Engineer: The target is a bacterial transcriptional regulator of the BadM/Rrf2 family: MAVNTQFSIAVHILAGLGYRCGGNVTSSTLAHSVNTSPSFVRRILAKLSKARLVHTTTGKTGACCLARDPANITLLEVYQAVDAPKAFAIHKYNAQKPCPVSCQIKSSLEGVLHKTQQSLENSLAKITLADVISDLKRK
The starting minibinder is: GGEEEEDEESAERRRLEREYLRLVEEQFDVGDQIAVVRKELGIEDADVDKYLEENRVEDAGAGSKDPRVVLRRLDARLRELRRAQREVERLLQ

Analyst: All structures and binding effects here are computed, not measured, and may be mistaken.

Engineer: What does E17Y do to the binder?

Analyst: Glu17 forms a salt bridge with target Lys50. The mutant is predicted to bind worse. Tyrosine still lies against Lys50 but cannot pair with its charge, which likely explains the cost.

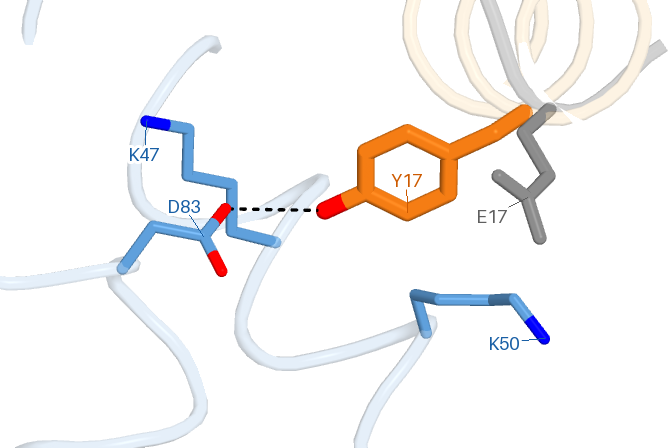
E17Y near target Lys47, Lys50 and Asp83, with the old side chain gray, the new one orange and target residues blue. Each close-up shows one of several predicted models, with close polar atoms joined by dashes; the description keeps to bonds found in a majority of the models.

Engineer: What about E17S with F28K?

Analyst: Besides that bridging glutamate, this replaces Phe28, which rests against target Arg42, Leu45, Thr56 and Cys64. The predicted loss is large, and no reliable binding position emerges. Lysine probably suits this partly nonpolar patch poorly, though either swap could be responsible.

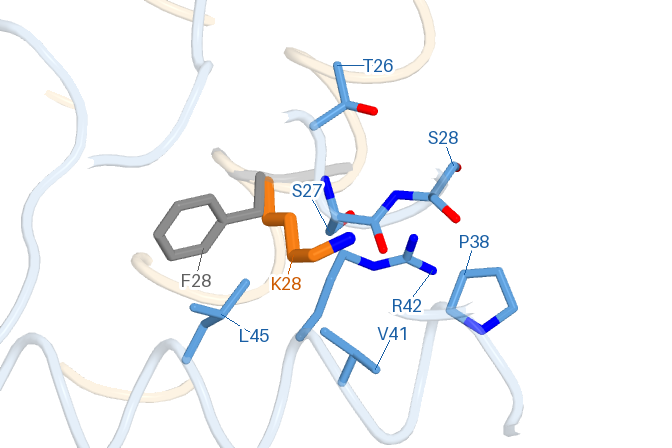
F28K overlaid on the earlier pose, near target Ser27, Arg42 and Leu45.

Engineer: And E17Q with D32L?

Analyst: Glu17 pairs with target Lys50, while Asp32 pairs with target Arg42 and hydrogen-bonds to Ser27 and Ser28. The combination is computed to be highly unfavorable, leaving the binder's placement uncertain. Removing both acidic anchors may be too costly.

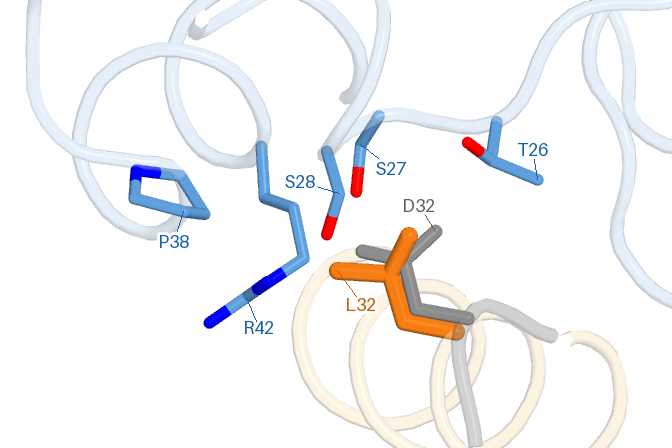
D32L overlaid on the earlier pose, near target Ser27, Ser28 and Arg42.

Engineer: How do D32E and D45E fare?

Analyst: Asp32 holds those serines and arginine, and Asp45 hydrogen-bonds to target Thr61. This mutant is predicted to bind much worse. Glu32 keeps the polar partners and touches target Gly62, while Glu45 bonds to the target's Lys60 backbone instead. These contacts don't explain so large a drop.

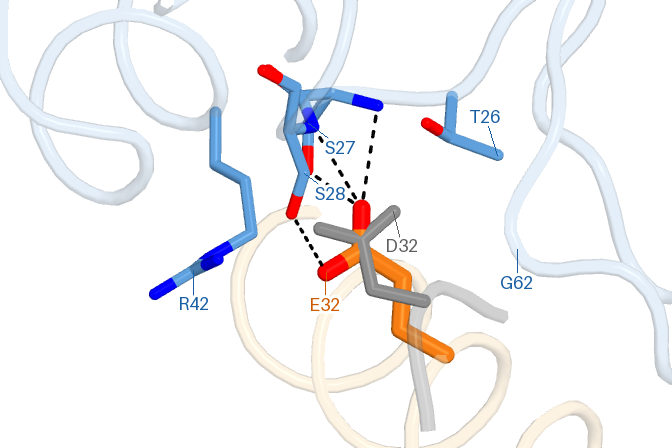
D32E beside target Ser27, Ser28, Arg42 and Gly62.

Engineer: What happens with G31L and D32Q?

Analyst: Gly31 grazes target Gly62, next to Asp32's polar network. The pair is predicted to be deleterious. Leu31 settles against Gly62, but Gln32 only brushes target Thr26, Ser27 and Ser28. Losing the hydrogen bonds and salt bridge is a plausible cause.

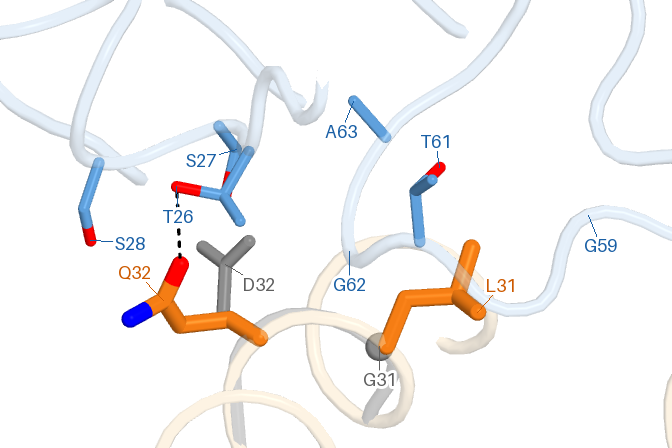
G31L and D32Q near target Thr26, Ser27, Ser28 and Gly62.

Engineer: And F28Q with V48L?

Analyst: Phe28 covers the target's Leu45 patch, and Val48, on the second helix, touches target Thr61. The swaps are predicted to be severely damaging, with no dependable model of the complex. A polar residue at binder position 28 is again suspect, but its effect isn't isolated.

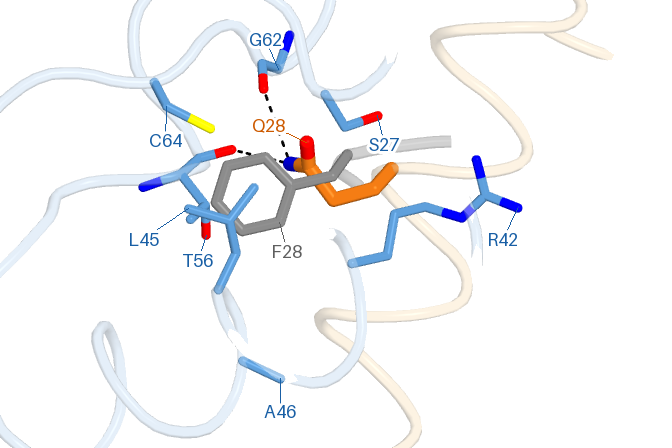
F28Q among target Arg42, Leu45, Thr56 and Cys64.

Engineer: What does V24T do?

Analyst: Val24 sits against target Ala46. The result is a predicted loss. Threonine keeps that contact, but binder Tyr20 loses its hydrogen bond to target Ser49. A hydroxyl may be a poor match for alanine's methyl group.

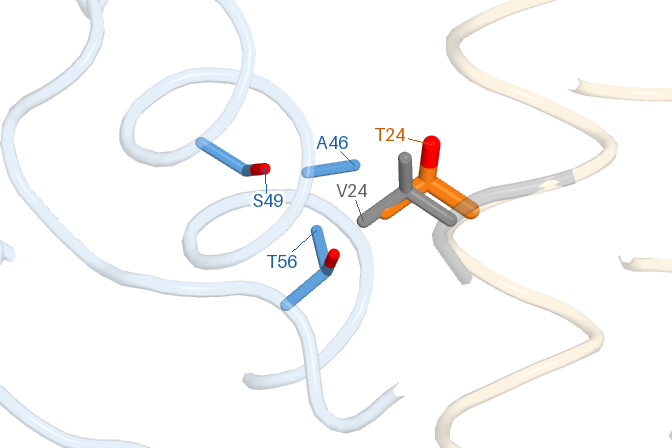
V24T near target Ala46, Ser49 and Thr56.

Engineer: How about I34Q with R79V?

Analyst: Ile34 leans on target Thr61, while Arg79 has no consistent target contact. This mutant is predicted to bind better and becomes the working design. Gln34 hydrogen-bonds to the backbone of target Lys60 and Gly62, and Val79 stays out of steady contact. An amide plausibly suits the loop's exposed backbone, though neither swap is tried alone.

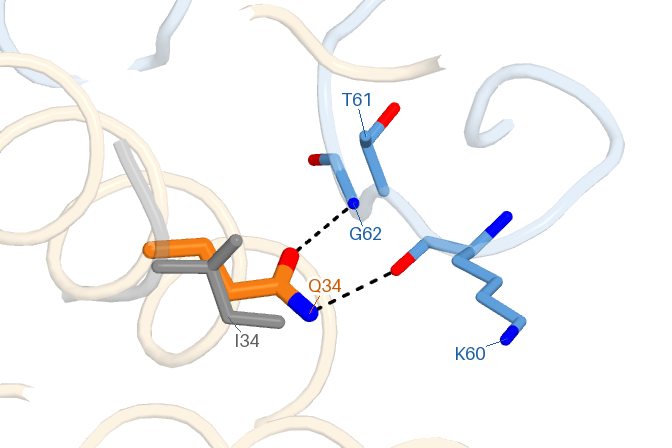
I34Q beside target Lys60, Thr61 and Gly62.

Engineer: What do V24W and R82H do to that design?

Analyst: Val24 meets target Ala46, and Arg82, on the third helix, hydrogen-bonds to target Thr56 and the backbone of Thr57, Gly59 and Thr61. The pair is computed to be strongly unfavorable, without a trustworthy bound arrangement. Tryptophan may be too bulky, and histidine too short to span the loop.

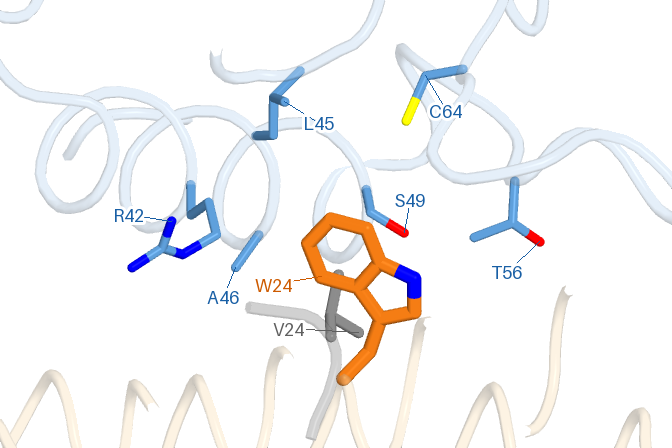
V24W near target Leu45, Ala46 and Ser49.

Engineer: And A35P?

Analyst: Ala35 only skims target Thr26. The swap is predicted to be damaging. Proline makes equally little contact, but binder Gln34 loses its bond to target Gly62, and binder Asp45 loses contacts with target Asn24 and Thr61. Proline likely distorts the first helix, outweighing a new bond from binder Gln27 to target Thr56.

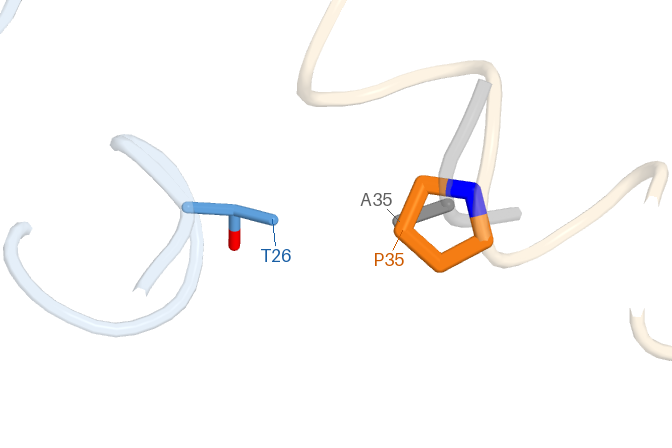
A35P next to target Thr26.

Engineer: What about F28L?

Analyst: Phe28 now contacts target Arg42, Leu45, His55, Thr56 and Cys64. This is a predicted gain, so it joins the working design. Leucine retains those partners except His55. Nearby, binder Gln34 trades its bond to target Lys60 for contact with Thr61, and binder Leu78 reaches target Gly62. A smaller hydrophobic side chain may let the loop settle more snugly.

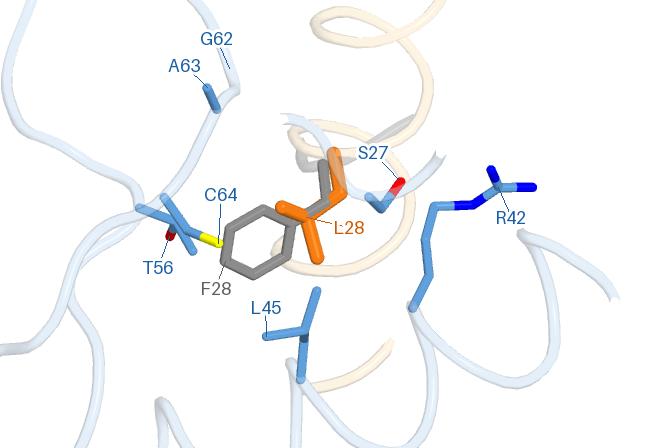
F28L among target Arg42, Leu45, Thr56 and Cys64.

Engineer: How does G31K fare?

Analyst: Gly31 lightly brushes target Thr26, Gly62 and Ala63. The mutant is predicted to bind far worse. Lysine bonds to the backbone of target Thr56 and Gly62, but binder Val24, Leu28 and Asp32 lose packing against target Ser49, Cys64 and Ser27, respectively. The long side chain probably wedges the surfaces apart.

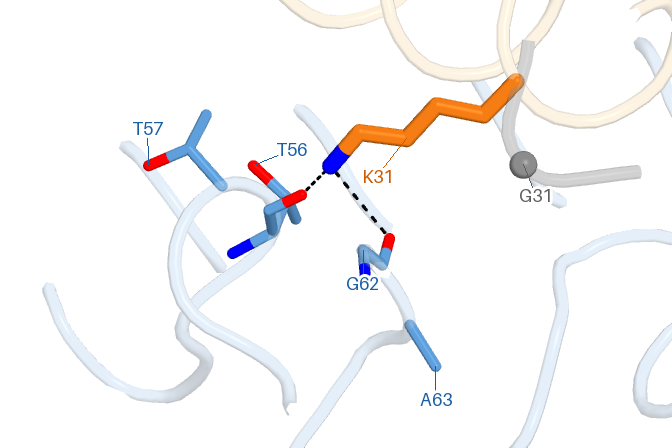
G31K near target Thr56, Thr57, Gly62 and Ala63.

Engineer: And G31K together with Y20F?

Analyst: Gly31 faces that loop, while Tyr20 hydrogen-bonds to target Ser49 and lies against it and Lys50. The predicted loss is large. Phe20 keeps the packing without the hydrogen bonds. Lys31 reaches target Thr58 and Gly62, and binder Leu28 again loses target Cys64. G31K could account for the outcome by itself.

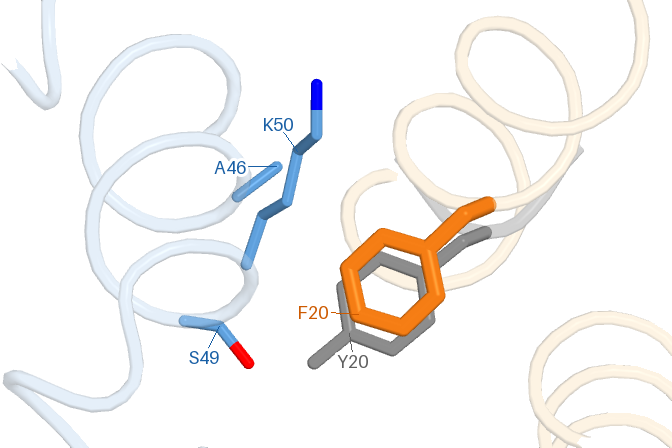
Y20F beside target Ala46, Ser49 and Lys50.

Engineer: What does D29S do?

Analyst: Asp29 rests against target Arg42. The swap is predicted to be neutral and isn't carried forward. Serine keeps the contact, and a salt bridge appears between binder Glu89 and target Arg52. Charge seems dispensable at position 29.

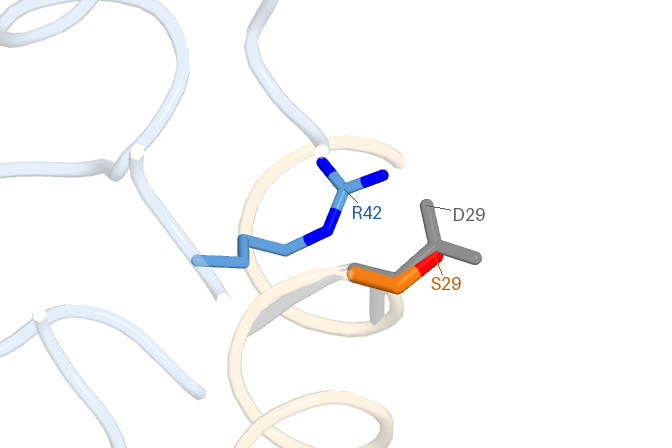
D29S next to target Arg42.

Engineer: How about L21I with G31K?

Analyst: Leu21 touches target Ala46, Lys47 and Lys50, and Gly31 borders the loop. Together the swaps are predicted to be strongly deleterious. Ile21 keeps the same partners and Lys31 bonds to the target's Thr56 backbone, but binder Tyr20, Val24 and Glu25 each lose a contact. Lysine is the likelier cause, leaving isoleucine's own effect unknown.

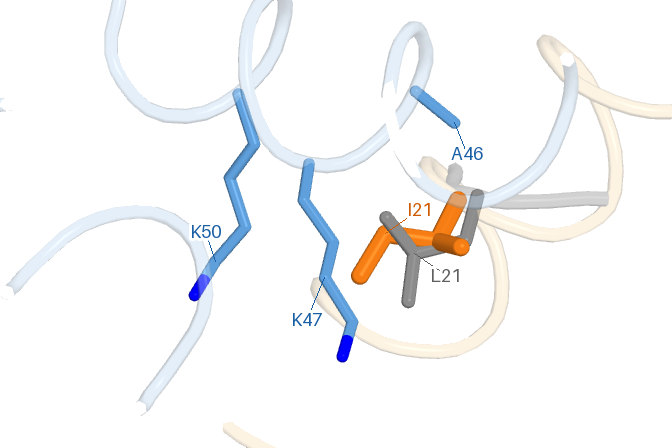
L21I beside target Ala46, Lys47 and Lys50.

Engineer: And Y20N?

Analyst: Tyr20 bonds to target Ser49 and covers it and Lys50. The swap is computed to be unfavorable. Asparagine makes no lasting contact, and binder Val24 and Leu28 lose some packing too. It is probably too short to replace the ring.

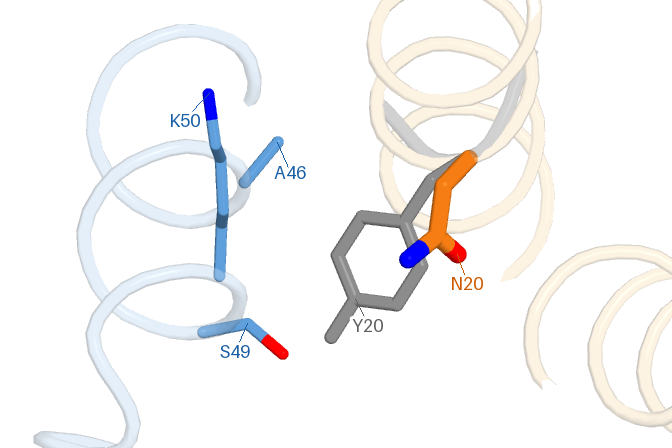
Y20N near target Ala46, Ser49 and Lys50.

Engineer: Which design comes out best overall?

Analyst: The one carrying I34Q, R79V and F28L. It has a confidently modelled interface and is predicted to bind far better than the start: GGEEEEDEESAERRRLEREYLRLVEEQLDVGDQQAVVRKELGIEDADVDKYLEENRVEDAGAGSKDPRVVLRRLDARLVELRRAQREVERLLQ

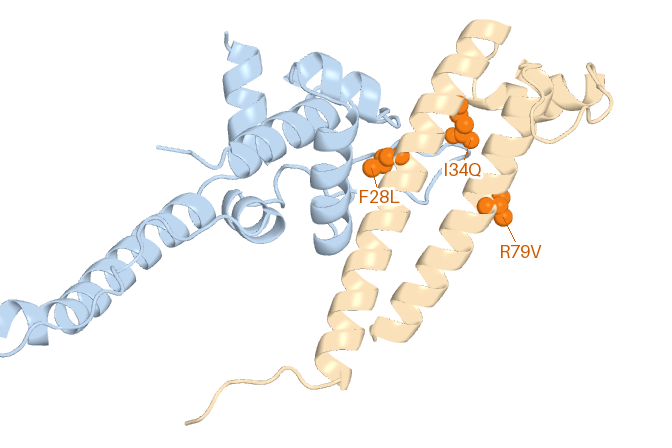
The final complex, with the target pale blue, the binder pale orange and side chains that differ from the start as orange spheres.

Engineer: What does this target want from a binder?

Analyst: The predictions favor an interface carried mainly by the binder's first helix. Glu17 supplies a negative charge for target Lys50, Tyr20 offers a ring and hydroxyl to target Ser49, and Leu21 and Val24 provide nonpolar packing around target Ala46. Position 28 favors a hydrophobic residue, with leucine ahead of phenylalanine. Asp32 puts a short acidic side chain against target Ser27, Ser28 and Arg42, although it is only ever replaced alongside another swap. Binder Gln34 and Arg82 hydrogen-bond to the backbone of the target's Thr56 to Gly62 loop, with binder Leu78 packed alongside.

The predictions argue against lysine at binder position 31, proline at 35, threonine at 24 and asparagine at 20. Paired swaps also cast doubt on polar residues at 28 and bulk at 24. Extra hydrogen bonds appear to help little when they come at the expense of neighboring packing.